How can a small helical protein hold a surface where oily side chains lie among charged groups and hydrogen-bonding partners? Covering the oily parts is generally favorable, but a polar group that loses its water needs a new partner in return. That is the problem posed by this site on the DNA sulfur modification protein DndE, from Alteromonadales. All structures and binding effects here, however believable, are computed rather than measured.

The target sequence: MLPNSFSLNKTTEDRLKLLKLRTGVAPNVSARLAFFKSIHSGFKATNWGDYVIDGGLRLDKLTWLGSNQLVIETVLKSYYPRIESVTEMQRVWAMHVEHGSASFHNRYDLGDFVSEILK

The starting minibinder, 94 residues long: SDEEFIEALDEILQVIMKYVAKQLKKLLKKRKKKGDEESEEEFNKKVEKVLSFAIKVLKQVIREMLKDGGFKDLKDKKDIEEAVSEVIEELEQN

In silico complex, binder last:
């Protein structure tokens, strides 16, 4: 279960803020796209105990996840069934967003971003 | 406009994930009936298949939006739901 409000790490947050400036896509939308891109790739997070959530953009769970909350939390519980800590669940979510958004670095406009999503 | 496209993209994602939620609920119900007969790995593979299909649907709807004369008028939630449903039907035949 994810907490009622949470953040990304600073690197990912800055990446998504820059993406918004270049493309108009808000961080909560691009974070959801990054999450699903990461899940689709088969990535599984490891060593989340060492992962630091240091971003300053703290949004409510409903704002981050929207109507996708049931799906996102079900997927996380399915892939990480032994995680019971709210803190650890936030970390693996943020690790998936970081992984999936790695290719969003230097997308220069909306068309370029959409092409990346379509890969 | 870019703003209209971004709003449609967000709505398309929400519509697709409602479909995924229904499929995941079915999988959870079936798993409860099977008890110990289904391993975590077997269940996760089914979840992965549902998600892989949903990503294919998302990409195909986006491609249709980008065609000349395609989904440029996808502003109404009903039209988005119909477009997503049509793509799901097409891809399920494959």
């Amino acid at each position: 279960m994810l907490p009622n409000s949470f953040s990304l790490n600073k690197t990912t947050e800055d990446r998504l803020k820059l993406l918004k400036l270049r493309t108009g896509v808000a961080p909560n939308v691009s974070a959801r796209l990054a999450f699903f891109k990461s899940i689709h790739s088969g990535f599984k997070a490891t060593n989340w105990g060492d992962y630091v959530i240091d971003g300053g953009l703290r949004l409510d769970k409903l704002t981050w996840l929207g109507s996708n909350q049931l799906v996102i939390e079900t997927v996380l519980k399915s892939y990480y069934p032994r995680i019971e800590s709210v803190t650890e669940m936030q970390r693996v979510w943020a690790m998936h967003v970081e992984h999936g958004s790695a290719s969003f670095h230097n997308r220069y406009d909306l068309g370029d971003f959409v092409s990346e999503i379509l890969k | 406009s870019d703003e209209e496209f971004i709003e449609a993209l967000d709505e398309i994602l929400q519509v697709i994930m409602k479909y995924v939620a229904k499929q995941l609920k079915k999988l959870l119900k079936k798993r409860k009936k099977k008890g110990d007969e289904e391993s975590e790995e077997e269940f996760n593979k089914k979840v992965e298949k549902v998600l892989s299909f949903a990503i294919k649907v998302l990409k195909q709807v986006i491609r249709e939006m980008l065609k000349d004369g395609g989904f440029k008028d996808l502003k109404d939630k009903k039209d988005i739901e119909e477009a997503v449903s049509e793509v799901i039907e097409e891809l399920e035949q494959n």

The binder meets the target with its first and second helices. Each design is compared with its parent, the best design so far. Residues belong to the binder unless marked as the target's.

Tighter or looser binding after F43→Y? Tighter, by prediction. On helix 2, F43 rests against target S78, whereas tyrosine only grazes it. The added hydroxyl may suit a partly exposed position, but the contacts do not explain the gain. Y43 is carried forward.

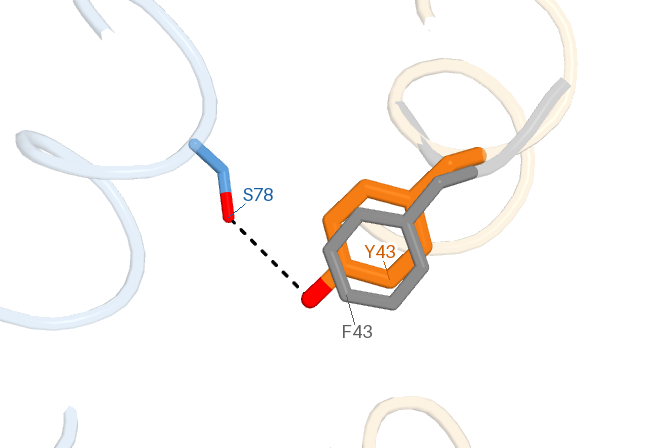
F43→Y beside target S78, with the old side chain gray, the new one orange and target residues blue. The close-ups each come from a single predicted structure, whose polar contacts are dashed; the text counts only contacts that most of the models share.

How does I6→L + R63→F look for binding? Very poor; predicted binding deteriorates sharply. In the parent, I6 on helix 1 nestles against target G24, V25 and L110, while R63 on helix 2 lies against target L118. With a branch moved at one position and a charge replaced by a ring at the other, the binder has no reliable placement. Either change could be responsible.

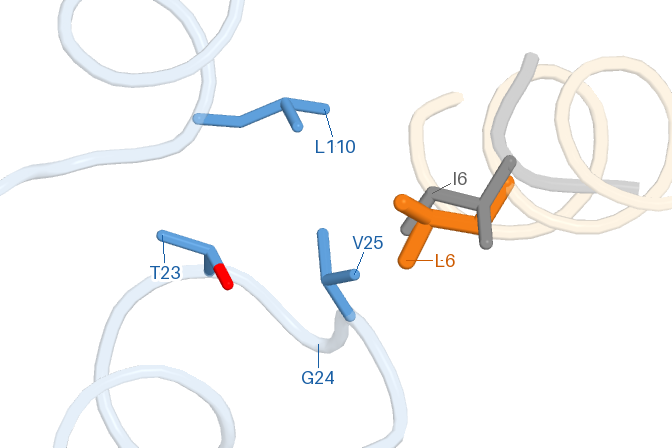
I6→L among target T23, G24, V25 and L110.

What is the call on L13→Q + L28→Y: keep, cut, or indifferent? Cut; modelled binding worsens. On helix 1, position 13 trades nonpolar contact with target L33 for a hydrogen bond to target N68. Farther along, L28 brushes target T74, but tyrosine finds no lasting partner. Small gains elsewhere, including a bond from Q14 to the backbone of target S67, apparently fail to compensate.

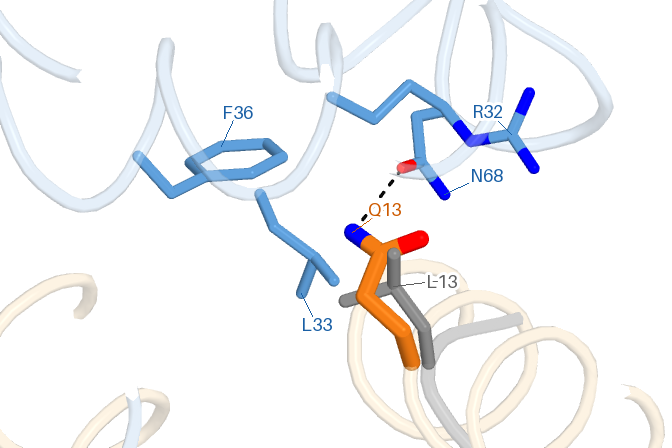
L13→Q with target R32, L33, F36 and N68.

Would I6→Y likely compromise the binder's hold on the target? Yes, the prediction is a severe loss. Isoleucine fits against target G24, V25 and L110, while the tyrosine variant cannot be placed with confidence. This change stands alone, suggesting that a large ring with a polar tip is a poor match for that patch.

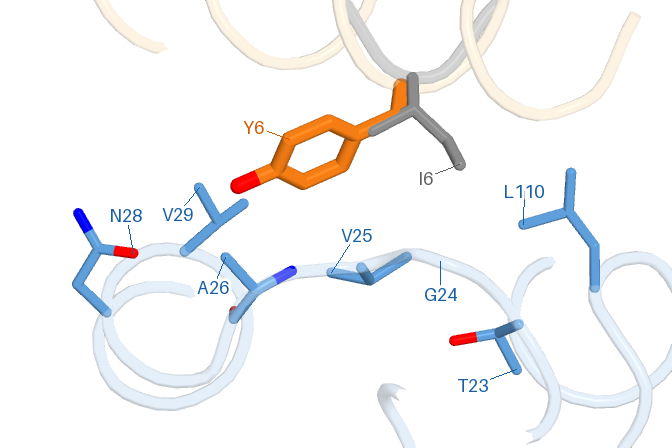
I6→Y, laid onto the parent's pose, near target T23, G24, V25, V29 and L110.

Is K59→L + L66→F an improvement or a regression over the parent? A large regression in computed binding. K59 on helix 2 lays its chain against target L118 and hydrogen-bonds to the backbone of target K119; L66 only skims target V114 and L118. No dependable binding arrangement emerges for the variant. Leucine cannot make lysine's hydrogen bond, a plausible cost, though the bulkier F66 may also contribute.

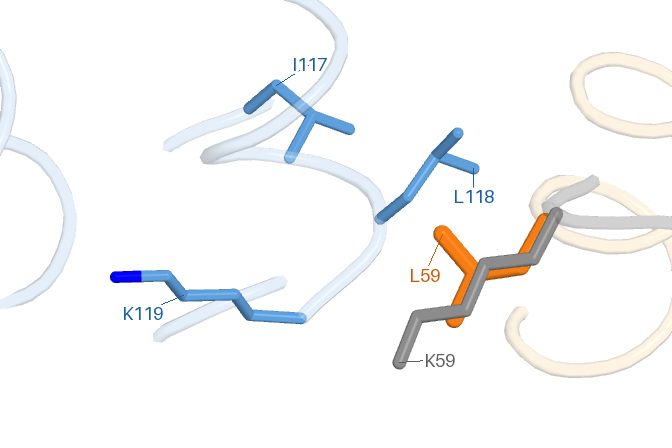
K59→L beside target I117, L118 and K119.

What should we expect M17→H + I55→W to do to binding strength, if anything? Probably weaken it, the prediction says. Histidine on helix 1 retains methionine's contacts with target F36, N68 and V71 and adds a hydrogen bond to that asparagine. On helix 2, I55 touches target H40, and tryptophan extends this to target F36, K37 and I117. The richer contacts do not explain the loss; burying a polar ring or accommodating a bulky one may cost more than it returns.

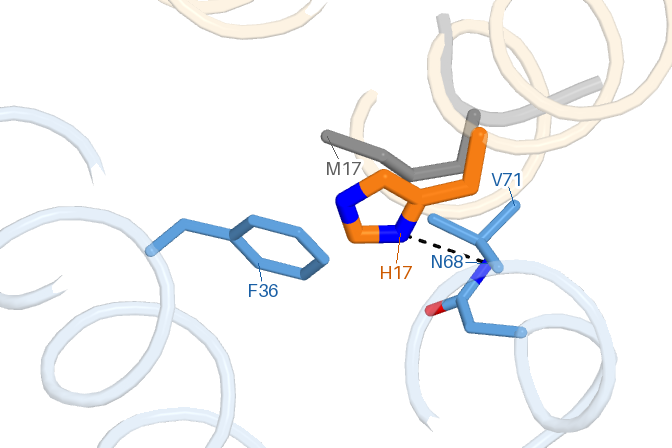
M17→H against target F36, N68 and V71.

Tighter or looser after L28→I + K59→R? Much looser, as modelled. Position 28 stays at the fringe of target T74. Arginine preserves lysine's contacts with target L118 and K119 and adds a hydrogen bond to the backbone of target I117. Both changes look conservative, and nothing in these contacts accounts for so large a drop.

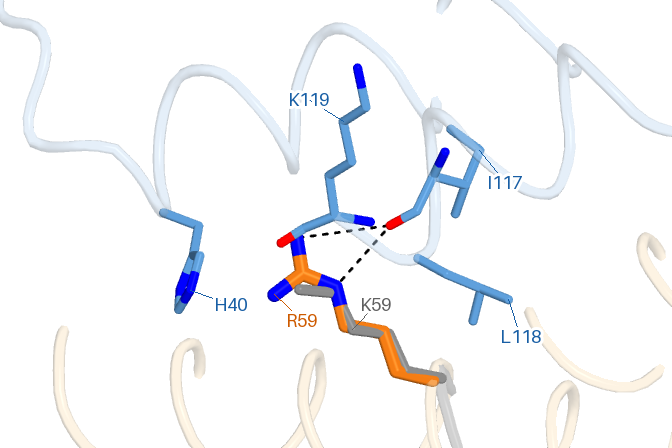
K59→R with target H40, I117, L118 and K119.

How does S1→G + D10→E look for binding? Poor; computed binding declines. Position 1, in a loop, has no persistent target contact in either form. On helix 1, glutamate keeps aspartate's salt bridge to target R32 and its contact with target V29. Elsewhere F5 gains contact with target L110, but Q14 loses its hydrogen bond to target S67. The longer acid may nudge the helix, though its effect cannot be separated from the glycine's.

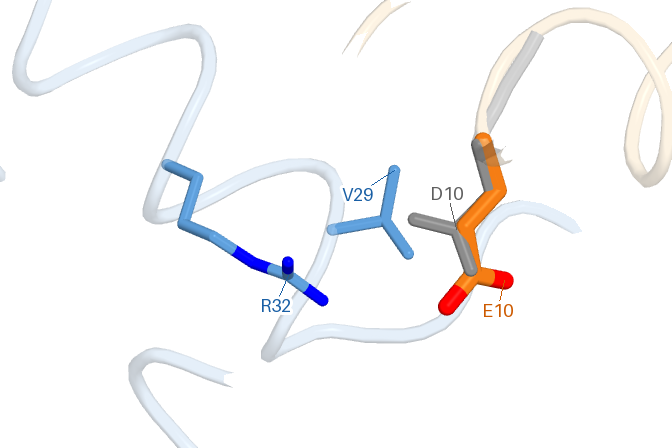
D10→E beside target V29 and R32.

Keep, cut, or indifferent for D2→V + R63→F? Cut; predicted binding is far worse. D2, at the start of helix 1, leans on target L110, and R63 on target L118, but the variant finds no convincing position. Both designs containing R63→F fare badly, which casts suspicion on that change without isolating it.

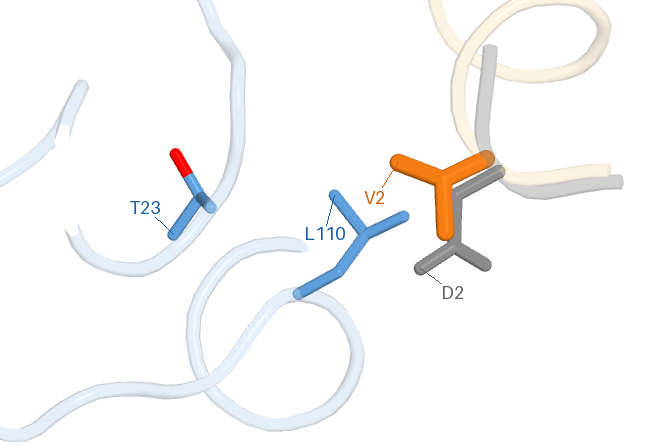
D2→V near target T23 and L110.

Would L9→A + L13→F likely compromise the hold? Yes, it is expected to suffer greatly. Both leucines face target L33 from helix 1, L9 lightly and L13 more fully. Shrinking one and enlarging the other leaves the binder's placement uncertain. Perhaps a rigid ring cannot fill the space vacated a helical turn away.

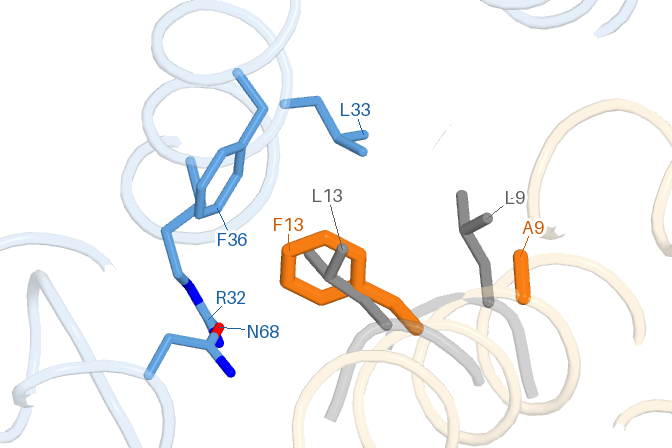
L9→A + L13→F with target R32, L33, F36 and N68.

In terms of binding, is I55→E an improvement or a regression? A steep predicted regression. I55 sits against target H40, and with glutamate no trustworthy complex is obtained. An acid might seem a natural partner for histidine, but target F36 is also close, and the likely problem is charge in largely nonpolar surroundings.

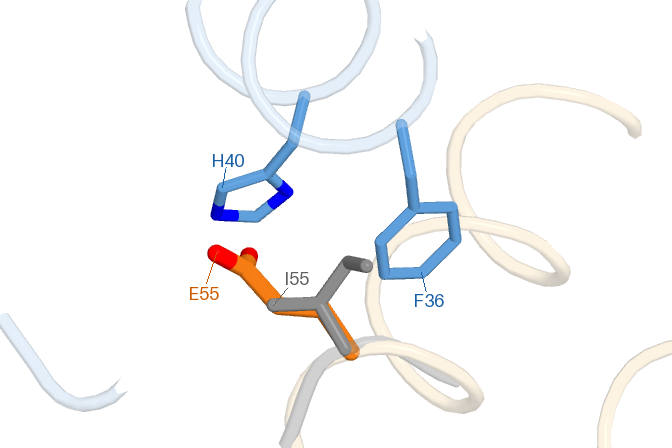
I55→E beside target F36 and H40.

What would you expect K59→Q to do to binding? The computed answer is that it weakens. Glutamine still touches target L118 and hydrogen-bonds to the backbone of target K119, adding a bond to that of target I117. Losing the positive charge may matter, yet the arginine design keeps it and also loses, albeit with a second change. Lysine's particular combination of reach, shape and charge may be what suits this spot.

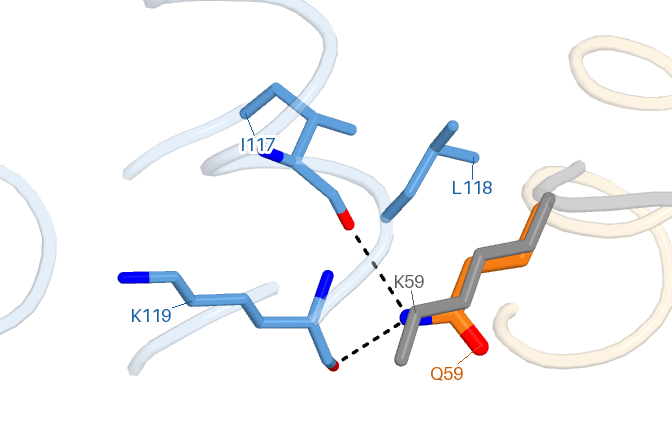
K59→Q with target I117, L118 and K119.

Tighter or looser binding after F5→L + R63→K? Far looser, according to the prediction. F5 on helix 1 covers target V114, and R63 meets target L118. Their smaller replacements leave no well-defined bound arrangement. Keeping one residue oily and the other positive is evidently insufficient, so shape probably matters at one or both.

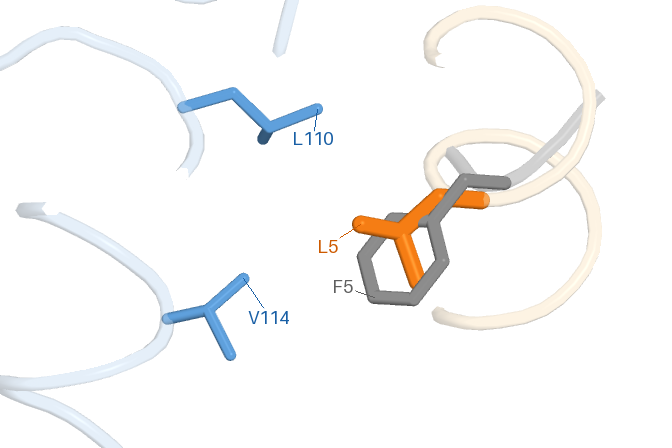
F5→L near target L110 and V114.

How does Q14→D + N44→T look for binding? Promising: modelled binding improves. On helix 1, aspartate keeps the hydrogen bond to target S67 with a shorter side chain. On helix 2, the parent's N44 bonds to the backbone of target S78; threonine bonds to both its backbone and side chain and also touches target Y79. K25 gains contact with target L70 too. Shorter polar side chains may give up less freedom on binding. Both changes are carried forward.

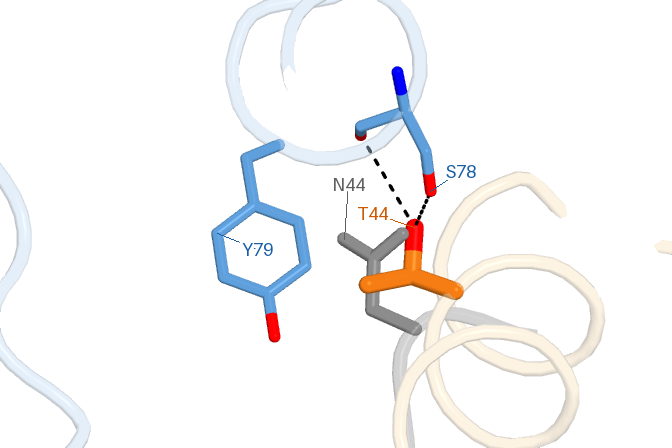
N44→T beside target S78 and Y79.

Your call on L13→N + L24→F: keep, cut, or indifferent? Keep; predicted binding improves. Position 13 gives up contact with target L33 and F36 for a hydrogen bond to target N68. Farther along helix 1, phenylalanine retains leucine's contacts with target V71 and T74 and reaches target V75. L51 also gains target F36 and I39, and R63 bonds to the backbone of target L118. Glutamine at 13 bonds to the same partner in a losing design, so that bond alone does not guarantee a gain. N13 and F24 join the parent together.

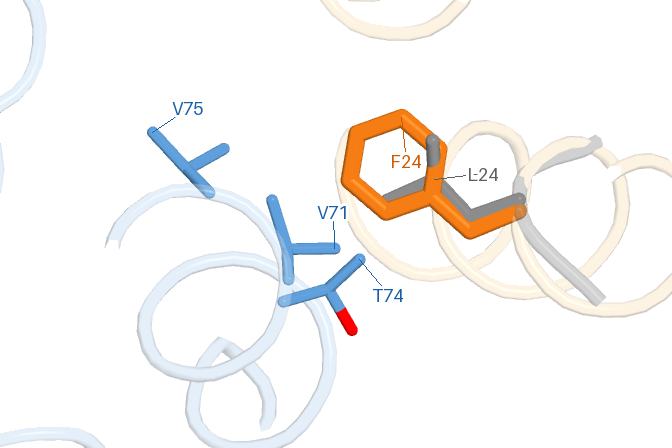
L24→F against target V71, T74 and V75.

Would D14→Q + A21→F likely compromise the binder's hold? Yes, and heavily, as computed. The restored glutamine touches target S67 without aspartate's hydrogen bond. On helix 1, F21 meets target L70 as alanine does, but K25 loses its contact there, and L51 loses target F36 and I39. The ring may wedge the surfaces apart, although the reversion could share the blame.

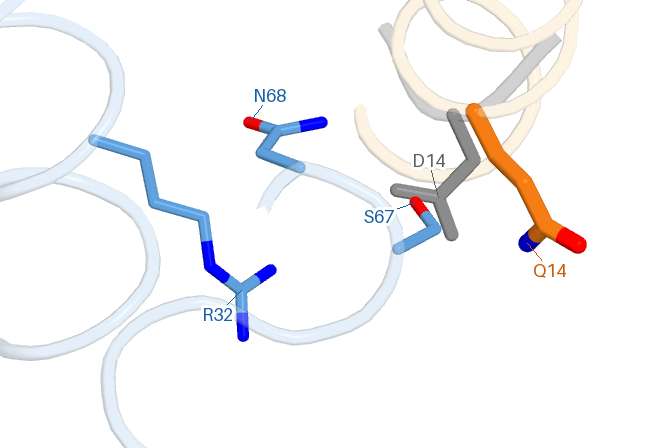
D14→Q with target R32, S67 and N68.

Is D14→H an improvement or a regression over the parent? A major regression in predicted binding. Histidine still hydrogen-bonds to target S67 and also rests against it, so the contacts offer no clear cause. Taken with the glutamine designs, this suggests a preference for a small, negative side chain, perhaps because target R32 is nearby.

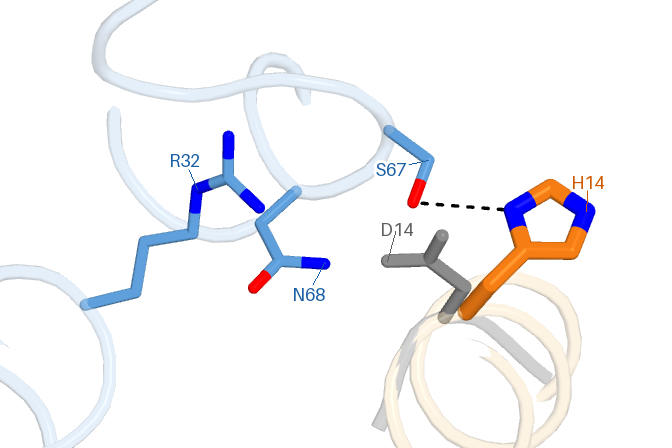
D14→H near target R32, S67 and N68.

What, if anything, should F24→N do to binding strength? It is expected to weaken it. Phenylalanine spans target V71, T74 and V75, whereas asparagine reaches only the threonine. K25 also loses target L70, and V47 loses target S78. This single change supports the inference that the valine patch needs a broad nonpolar cover.

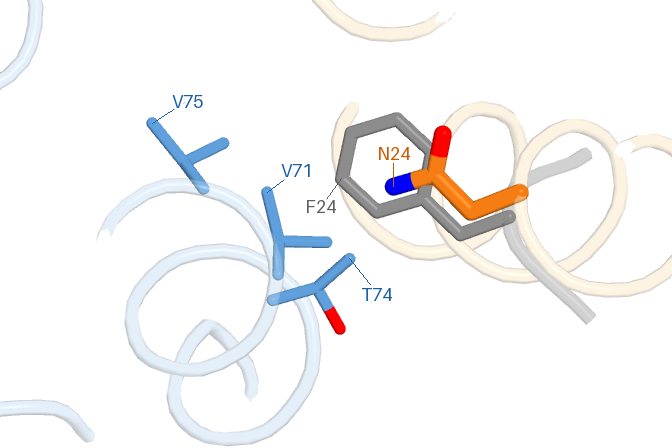
F24→N beside target V71, T74 and V75.

Tighter or looser after E40→H + L58→F? Tighter, as modelled. On helix 2, the binder's new H40 keeps glutamate's contact with target P81, settles against target S78 and hydrogen-bonds to that serine's backbone. On the same helix, F58 makes full contact with target L33, which leucine scarcely reaches. Either closer fit could supply the gain, and both changes are kept.

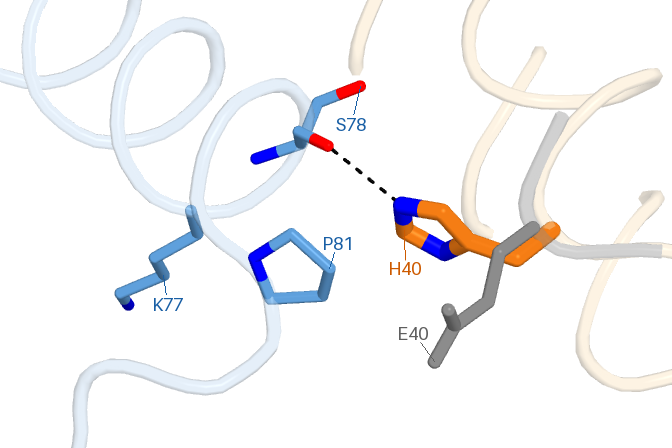
E40→H with target K77, S78 and P81.

This design is the best overall, with predicted binding far better than at the start. It carries L13→N + Q14→D + L24→F + E40→H + F43→Y + N44→T + L58→F.

Its sequence: SDEEFIEALDEINDVIMKYVAKQFKKLLKKRKKKGDEESHEEYTKKVEKVLSFAIKVFKQVIREMLKDGGFKDLKDKKDIEEAVSEVIEELEQN

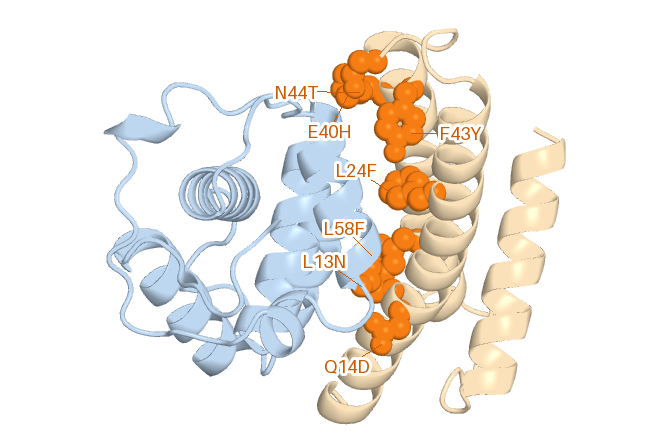
The final complex, with the target pale blue, the binder pale orange and side chains that differ from the start as orange spheres.

The predictions favor a nonpolar face sized to each patch of the target. F5 and a compact I6 cover the region around target V25, L110 and V114. M17, V20 and a broad F24 lie over target V71 and its neighbors. From helix 2, L51, I55 and F58 meet target L33, F36, I39 and H40, while I62 rests on target L118.

Around that face, they favor well-matched polar groups: D10 for target R32, N13 for target N68, D14 for target S67, and binder H40 and T44 for target S78, with tyrosine at 43. The long chains of K59 and R63 reach the backbone at the target's end. Several of these preferences come from paired changes; single changes support I6, D14, F24, Y43, I55 and K59 most directly.

The predictions argue against a large ring at 6, an acid at 55, histidine at 14, a small polar residue at 24, and the replacements tried for K59 and R63. They also discourage adding bulk or hydrogen bonds for their own sake, since this target appears to reward a new contact only when the side chain's size and polarity fit its surroundings.